Designing a nanobody against an ELMO domain-containing protein

The target, an ELMO domain-containing protein from asterid plants: MDVSYDSTNSEHQAALRALWDSAFPGEELHDLISEQWKEMGWQGKDPSTDFRGGGFISLENLLYFSKNYPKSFQDLLLKREGNRSMWEYPFAVAGVNITFMLIQMLDLEAVKPQRLVGATFLKFLADNESAFDLLYCIAFKLMDHQWLSMRASYMDFNTVMKATRRQLEKELVLEDVKRLEDLPSYSLLIHY

The starting nanobody: QVQLQESGGGLVQAGGSLRLSCAASGTTVSSNAMGWYRQAPGKERELVASINIDGSTIYADSVKGRFTISRDNAKNTVYLQMNSLKPEDTAVYYCAVSRTGSMMAETVVEYWGQGTQVTVSS

Computed backbone of the complex, before any changes:
Amino acid sequence: MDVSYDSTNSEHQAALRALWDSAFPGEELHDLISEQWKEMGWQGKDPSTDFRGGGFISLENLLYFSKNYPKSFQDLLLKREGNRSMWEYPFAVAGVNITFMLIQMLDLEAVKPQRLVGATFLKFLADNESAFDLLYCIAFKLMDHQWLSMRASYMDFNTVMKATRRQLEKELVLEDVKRLEDLPSYSLLIHY
Amino acid sequence: QVQLQESGGGLVQAGGSLRLSCAASGTTVSSNAMGWYRQAPGKERELVASINIDGSTIYADSVKGRFTISRDNAKNTVYLQMNSLKPEDTAVYYCAVSRTGSMMAETVVEYWGQGTQVTVSS
């Protein structure tokens, strides 16, 4: 069942503060509702509006990314690499969209997955409890890679998301992919 | 329980105008990101325009300058004003509500309307 952010839950509040601290070390977040959040690519002062509808998992995905792959996280947040347009995607909004793209691609809202991709992912999850978070990190790096290669602007975001899903589906069914680290796009995450 | 009802579609000559309406029930248009998508026969559904929870707007390049998205909070309705229509604008148009505060891709659409046909004759 999907969990929604609960503004009265102290653990949810702490998780949201931890996201800020990992993104901007040494910069104090003055309030959980603050103009400061726009620096991370949120659409307003209150990121909790993007975790409605069972979207709390996206906060967990971002926290995992920032903790386990901090250089890649910062490279994406700060847009350090590539020839980029004036109309770049907002980092945090993209992060939420990737969460829901993966949920749909893997058919996780269904009782049983009807696709090979979902069944393959369940095998990876059986061996790695962080499989969804790892796939999230790979997917985010892949999305950014495709954004650059397509010379995308803000208006192309839906097209880039579809291309990202299509590429992940192809990679997940390759015969020599036995674990998530075998995905070709995994190399984008580990700084090659 | 959330329902989105589109209206205002129809047949129009190239160069003409139409205004689509999306009346919402079970949700509040001022509290949600709302958008319009379209799907022409044999093509994938595409984002046409959206209005985010903070009031900012996004337009597809193919409609920028010709289409305007707006909302009327008192009527709980979202509009798409379509000017200078072209035959390639022919499609079924869908109203959509986002599960998040922005709508940049259909991956975050929570509810769809049933659609209204727009046909632009040459």
């Amino acid at each position: 069942m999907d969990v929604s952010y609960d503004s009265t839950n102290s653990e949810h509040q702490a998780a949201l503060r931890a996201l800020w601290d990992s993104a901007f070390p040494g910069e104090e977040l003055h309030d959980l509702i603050s103009e400061q959040w726009k620096e991370m690519g949120w659409q307003g002062k209150d990121p909790s509006t993007d975790f409605r509808g069972g979207g709390f998992i996206s906060l967990e995905n971002l926290l995992y990314f920032s903790k386990n792959y901090p250089k890649s996280f910062q490279d994406l947040l700060l847009k350090r690499e590539g020839n980029r347009s004036m109309w770049e995607y907002p980092f945090a909004v993209a992060g939420v969209n990737i969460t829901f793209m993966l949920i749909q691609m893997l058919d996780l809202e269904a009782v049983k997955p009807q696709r090979l991709v979902g069944a393959t992912f369940l095998k990876f999850l059986a061996d790695n409890e962080s499989a969804f978070d790892l796939l999230y990190c790979i997917a985010f790096k892949l999305m950014d890679h495709q954004w650059l290669s397509m010379r995308a602007s803000y208006m192309d975001f839906n097209t880039v998301m579809k291309a990202t899903r299509r590429q992940l589906e192809k990679e997940l069914v390759l015969e020599d992919v036995k674990r998530l680290e075998d995905l070709p796009s995994y190399s984008l995450l580990i700084h090659y | 329980q959330v329902q989105l009802q589109e209206s205002g579609g129809g047949l129009v000559q190239a160069g003409g105008s139409l205004r689509l309406s999306c009346a919402a029930s079970g949700t509040t248009v001022s509290s949600n990101a709302m958008g319009w998508y379209r799907q022409a026969p044999g093509k994938e559904r595409e984002l046409v325009a959206s209005i985010n929870i903070d009031g900012s707007t996004i337009y597809a390049d193919s409609v920028k300058g010709r289409f305007t998205i707006s909302r009327d909070n008192a009527k709980n309705t979202v509009y798409l004003q379509m000017n200078s229509l072209k035959p390639e604008d022919t499609a079924v148009y869908y109203c959509a509500v986002s599960r998040t505060g922005s709508m940049m891709a259909e991956t975050v659409v929570e509810y769809w309307g049933q659609g209204t046909q727009v046909t632009v004759s040459s």

The site is mostly helical. It includes hydrophobic target residues such as Val93, Phe100, Met101, Tyr154, Phe157 and Met161, polar Asn97 and Asn158, basic Lys162, Arg165 and Arg166, and a stretch from Asp50 to Gly53. The nanobody engages it mainly through CDR3, with help from CDR1, CDR2 and the framework. Residues are numbered sequentially along each chain, not by an antibody scheme.

Nothing here is measured: all structures and outcomes are computed. Each mutant is made from, and compared with, the best design so far, called the incumbent.

1. Given R99P, T100A and V108I, the mutant is expected to fall far short of the incumbent in binding the target. In the incumbent, these CDR3 residues rest against the target's Phe100, Asp50 and Asn97, respectively. The mutant has no reliable pose, so its contacts are unknown. Proline may distort the loop, but the three edits cannot be separated.

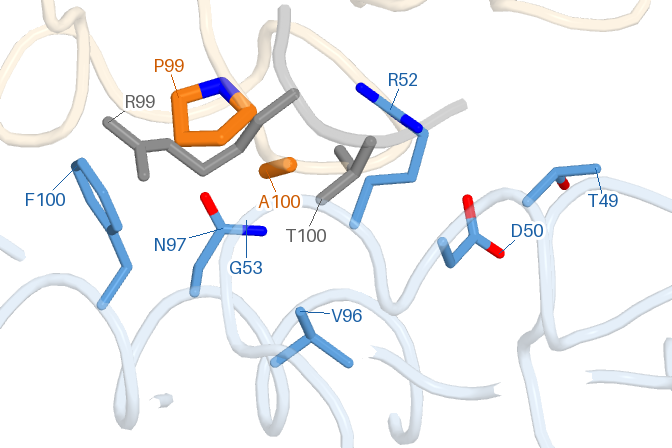
R99P and T100A near the target's Asp50 and Phe100, with old side chains gray, new ones orange and target residues blue. Dashes in these pictures mark polar contacts in a single prediction; the text follows the consensus of the predictions, so the two can differ.

2. Against the target, I53V with S56T makes for an essentially unchanged binder in the prediction. These CDR2 positions only graze the target's Arg52 and Gln43, before and after. Conservative edits at the rim probably have little to gain or lose, and the incumbent stays.

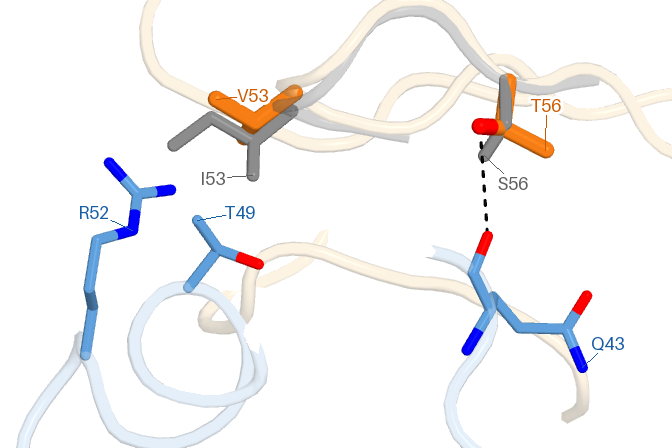
S56T and I53V near the target's Gln43 and Arg52, with the old binder laid onto the new pose.

3. I58N: a better predicted binder. In CDR2, Ile58 lies against the target's Tyr154, while Asn58 touches both Tyr154 and Met155. The added contact may outweigh the packing that the binder's Ser102 loses against the target's Gln43. This mutant becomes the incumbent.

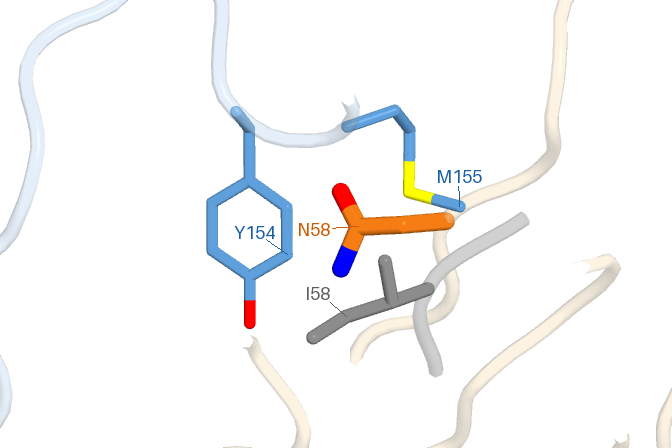
I58N beside the target's Tyr154 and Met155.

4. If the incumbent is edited by D54R, R99E and A105S, it is predicted to bind much less strongly. Beforehand, the binder's Asp54 skims the target's Gln43, Arg99 hydrogen-bonds to the Gly53 backbone and leans on Phe100, and Ala105 sits against Phe157 and Asn158. No dependable pose emerges afterward. Two edits reverse a charge, and glutamate could not replace arginine's side-chain hydrogen donors, but no edit can be singled out.

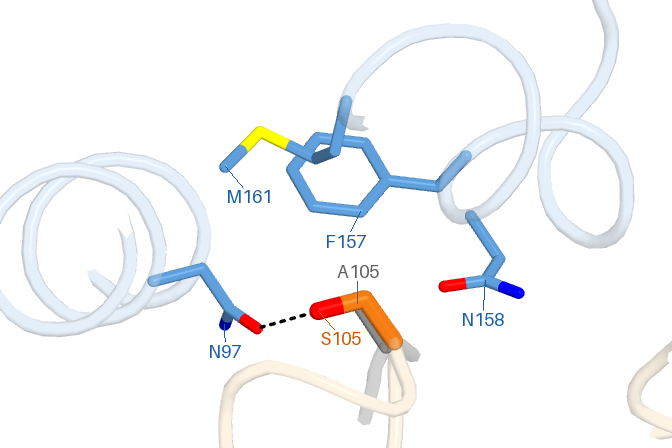
A105S among the target's Asn97, Phe157, Asn158 and Met161.

5. Given N58Y and T107L, the mutant is expected to roughly equal the incumbent. The binder's Tyr58 keeps the target's Tyr154 but loses Met155. In CDR3, Thr107 hydrogen-bonds to the target's Asn97, touches Met101 and makes a backbone hydrogen bond to Gln104; Leu107 instead packs against Asn97 and Phe100. The edits may each be neutral or may cancel, and neither is kept.

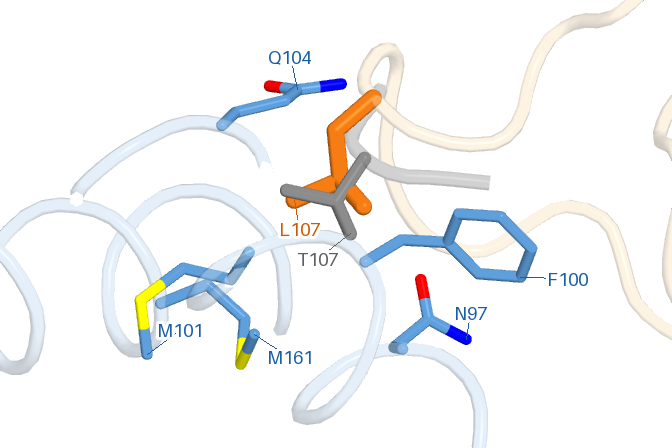
T107L near the target's Asn97, Phe100, Met101 and Gln104.

6. Against the target, S50G with G101L makes for a far worse predicted binder. Ser50 of CDR2 hardly reaches the target's Tyr154, whereas Gly101 of CDR3 makes a backbone hydrogen bond to the target's Asp50. The mutant cannot be placed with confidence. Leucine may crowd this close approach, although S50G could also contribute.

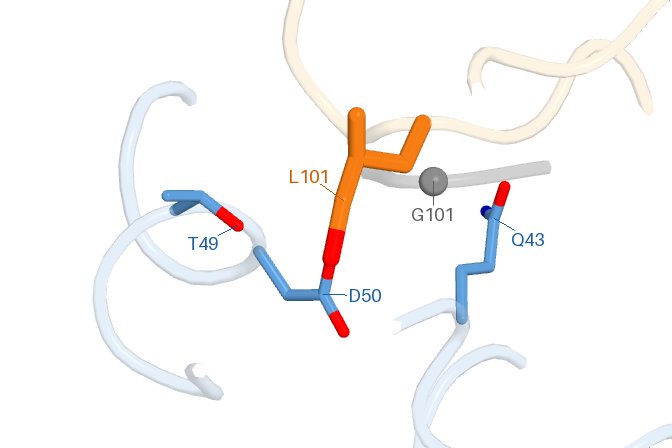
G101L near the target's Gln43, Thr49 and Asp50.

7. T100P with G101F: a large predicted loss of binding. In the incumbent, Thr100 contacts the target's Asp50 and Val96, next to the bond from Gly101 to Asp50. Again the model finds no trustworthy pose. Both mutants with a bulky residue at 101 fare badly, suggesting a need for glycine's small size or flexibility, though neither isolates that edit.

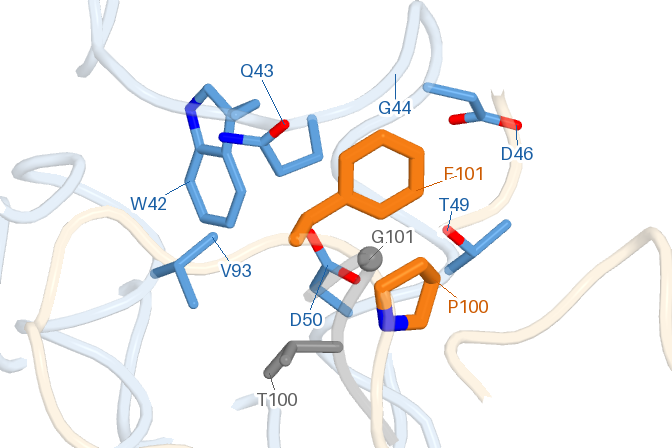
G101F and T100P near the target's Gln43, Asp50 and Val93, with the mutant laid onto the earlier design's pose.

8. If the incumbent receives R99G and M103L, it is expected to bind far less strongly. The binder's Gly99 still bonds to the target's Gly53, backbone to backbone, but arginine's packing against Phe100 is gone, and the binder's Val108 now touches that ring. Leu103 adds a backbone hydrogen bond to the target's Tyr154, where Met103 has no lasting contact. These shifts do not readily explain so large a loss. Every mutant lacking Arg99 does badly, which hints that it matters, but each carries other edits.

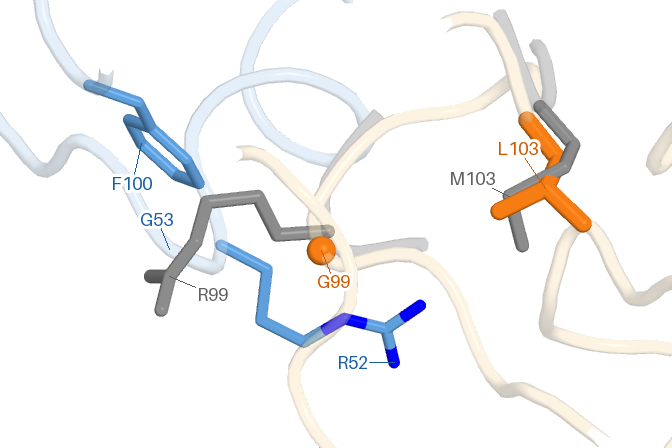
R99G and M103L, shown with the target's Arg52, Gly53 and Phe100.

9. Given A105V alone, the mutant is predicted to fall far below the incumbent. Ala105, in CDR3, nestles against the target's Phe157 and Asn158, and with valine no convincing pose is found. The likely reason is that this space is too tight for a branched side chain.

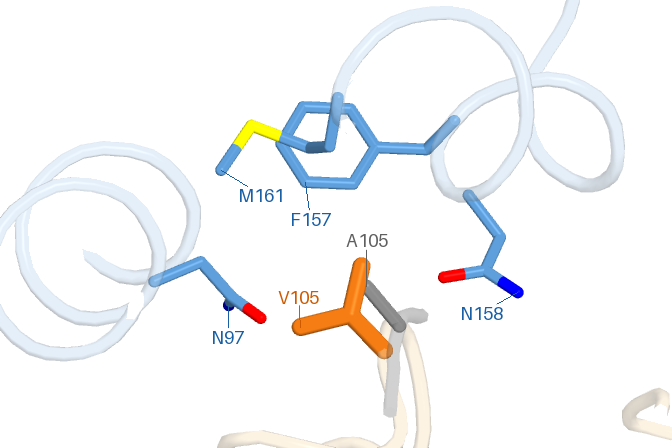
A105V among the target's Asn97, Phe157, Asn158 and Met161.

10. Against the target, T107F with E110Q makes for a better modelled binder. Phe107 gives up threonine's hydrogen bond to the target's Asn97, keeps the backbone bond to Gln104, and spreads across Phe100, Met101, Gln104, Met161, Lys162 and Arg165. Methionines and the aliphatic stems of basic residues are good partners for an aromatic ring. Position 110, also in CDR3, merely brushes the target, first at Arg52 and then at Gly53, while framework Glu44 gains a salt bridge to the target's Arg166. The ring is the likelier cause, but both edits enter the new incumbent together.

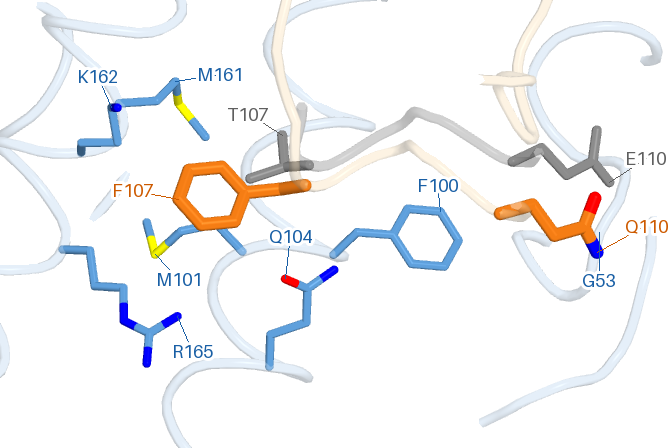
T107F and E110Q with the target's Gly53, Phe100, Met101, Met161, Lys162 and Arg165.

11. F107Q: a worse predicted binder. Gln107 hydrogen-bonds to the target's Asn97 and keeps Phe100, Met101 and Met161, but no longer reaches Lys162 or Arg165. Elsewhere, the binder's Arg99 and Ser102 gain hydrogen bonds to the target's Arg52 and Gln43, while Glu106 loses one to Asn158. The new polar contacts apparently cannot repay the lost packing, so Phe107 stays.

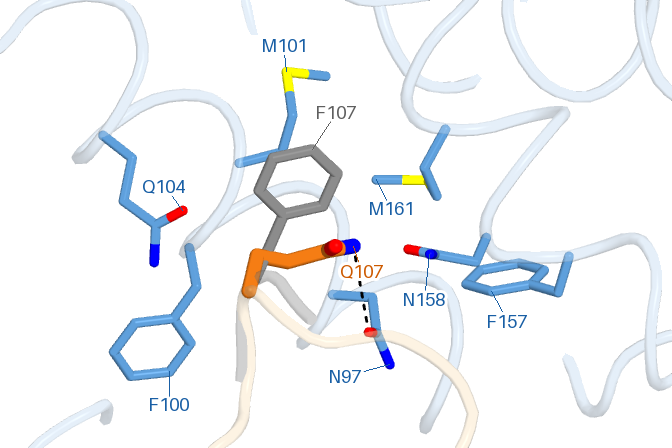
F107Q near the target's Asn97, Phe100, Met101 and Met161.

12. If the incumbent is edited by F107H, the model has it binding less strongly. His107 bonds to the backbone of the target's Asn97 but also misses Lys162 and Arg165. The binder's Met104 picks up the target's Tyr89, yet Arg45, Arg99 and Thr100 lose contacts with Lys162, Gly53 and Asp50, respectively. A smaller, more polar ring seems insufficient.

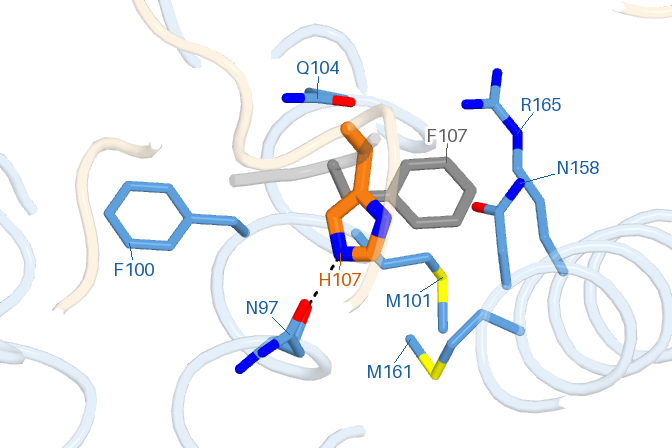
F107H near the target's Asn97, Phe100, Met101, Met161 and Arg165.

13. Given M104L, A105S and V108A, all in CDR3, the mutant is expected to surpass the incumbent. Leu104 retains methionine's contacts with the target's Pro90, Val93, Tyr154 and Phe157. Ser105 stays against Phe157 and Asn158 and adds side-chain and backbone hydrogen bonds to Asn97. Ala108 keeps Asn97 but releases Phe100, and the binder's Thr100 and Glu106 gain packing against Val93 and Asn158. The serine bonds are a plausible source of the gain, though no edit is isolated; A105S is evidently tolerable here, despite its presence in mutant 4. All three edits are carried forward.

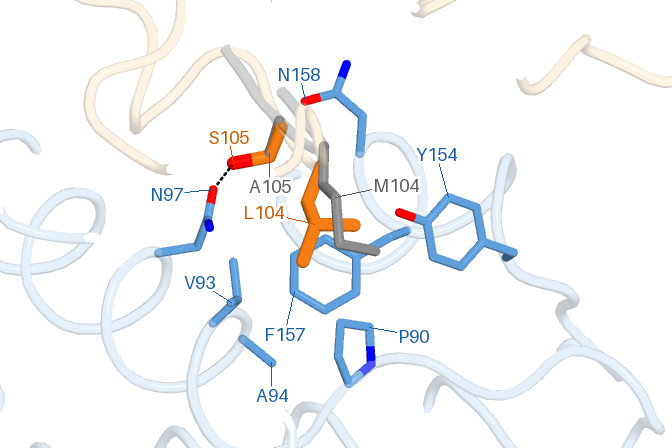
M104L and A105S with the target's Pro90, Val93, Asn97, Tyr154, Phe157 and Asn158.

14. Against the target, F107T makes for a worse computed binder. Thr107 bonds to the backbone of the target's Asn97 and keeps Met101 and Gln104, but abandons Met161, Lys162 and Arg165. The binder's Leu104 gains the target's Ala94, while Ser105 loses its backbone bond to Asn97. This lone reversion supports crediting phenylalanine in mutant 10, and the incumbent stands.

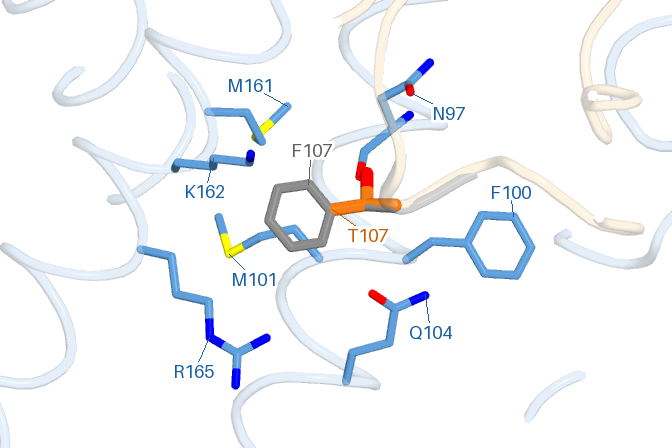
F107T near the target's Asn97, Met101, Met161, Lys162 and Arg165.

15. S105V: a far worse binder, by prediction. Val105 touches the target's Asn97 and Phe157 but loses serine's hydrogen bonds and its contact with Asn158. Farther off, the binder's Asn58 lets go of the target's Met155, and Arg99 of Gly53. Valine also does badly in place of alanine, which has no hydroxyl to lose, so crowding is the more consistent explanation.

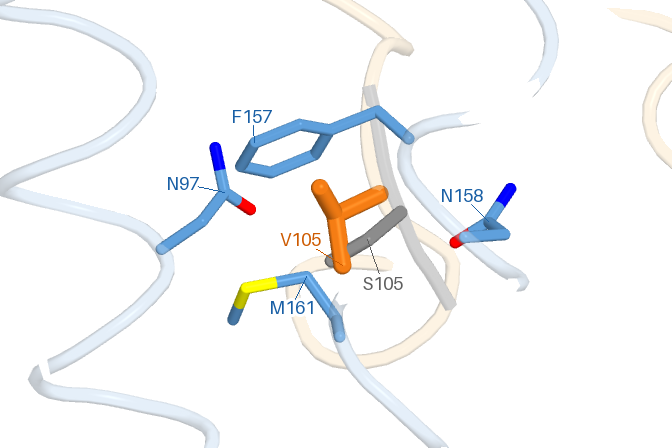
S105V among the target's Asn97, Phe157, Asn158 and Met161.

The best design overall is mutant 13, carrying I58N, M104L, A105S, T107F, V108A and E110Q. It has a confidently modelled interface and is predicted to bind far better than the start.

Its sequence: QVQLQESGGGLVQAGGSLRLSCAASGTTVSSNAMGWYRQAPGKERELVASINIDGSTNYADSVKGRFTISRDNAKNTVYLQMNSLKPEDTAVYYCAVSRTGSMLSEFAVQYWGQGTQVTVSS

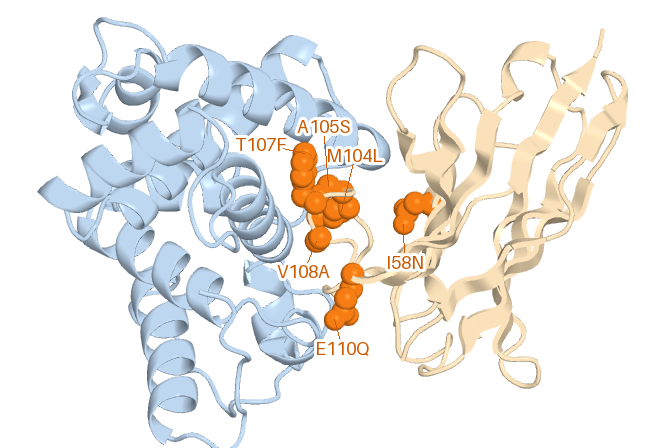
The final complex, with the target pale blue, the binder pale orange and side chains that differ from the start as orange spheres.

For this target, the predictions favor an interface carried by CDR3. At binder position 107 they favor a large hydrophobic ring, phenylalanine, spanning the target's Met101, Met161, Lys162 and Arg165. Position 105 should be small, with serine able to hydrogen-bond to Asn97. Leucine or methionine at 104 fills the hydrophobic patch of Pro90, Val93, Tyr154 and Phe157. In CDR2, asparagine at 58 is preferred to isoleucine beside Tyr154 and Met155.

The favored design also retains Glu44 and Glu106, which form salt bridges with the target's basic residues and are never varied. Arg99 and Gly101 look worth keeping, although that evidence comes only from combined edits. The predictions argue against valine at 105, against glutamine, histidine or threonine in place of Phe107 and, less certainly, against proline at 99 or 100 and bulk at 101.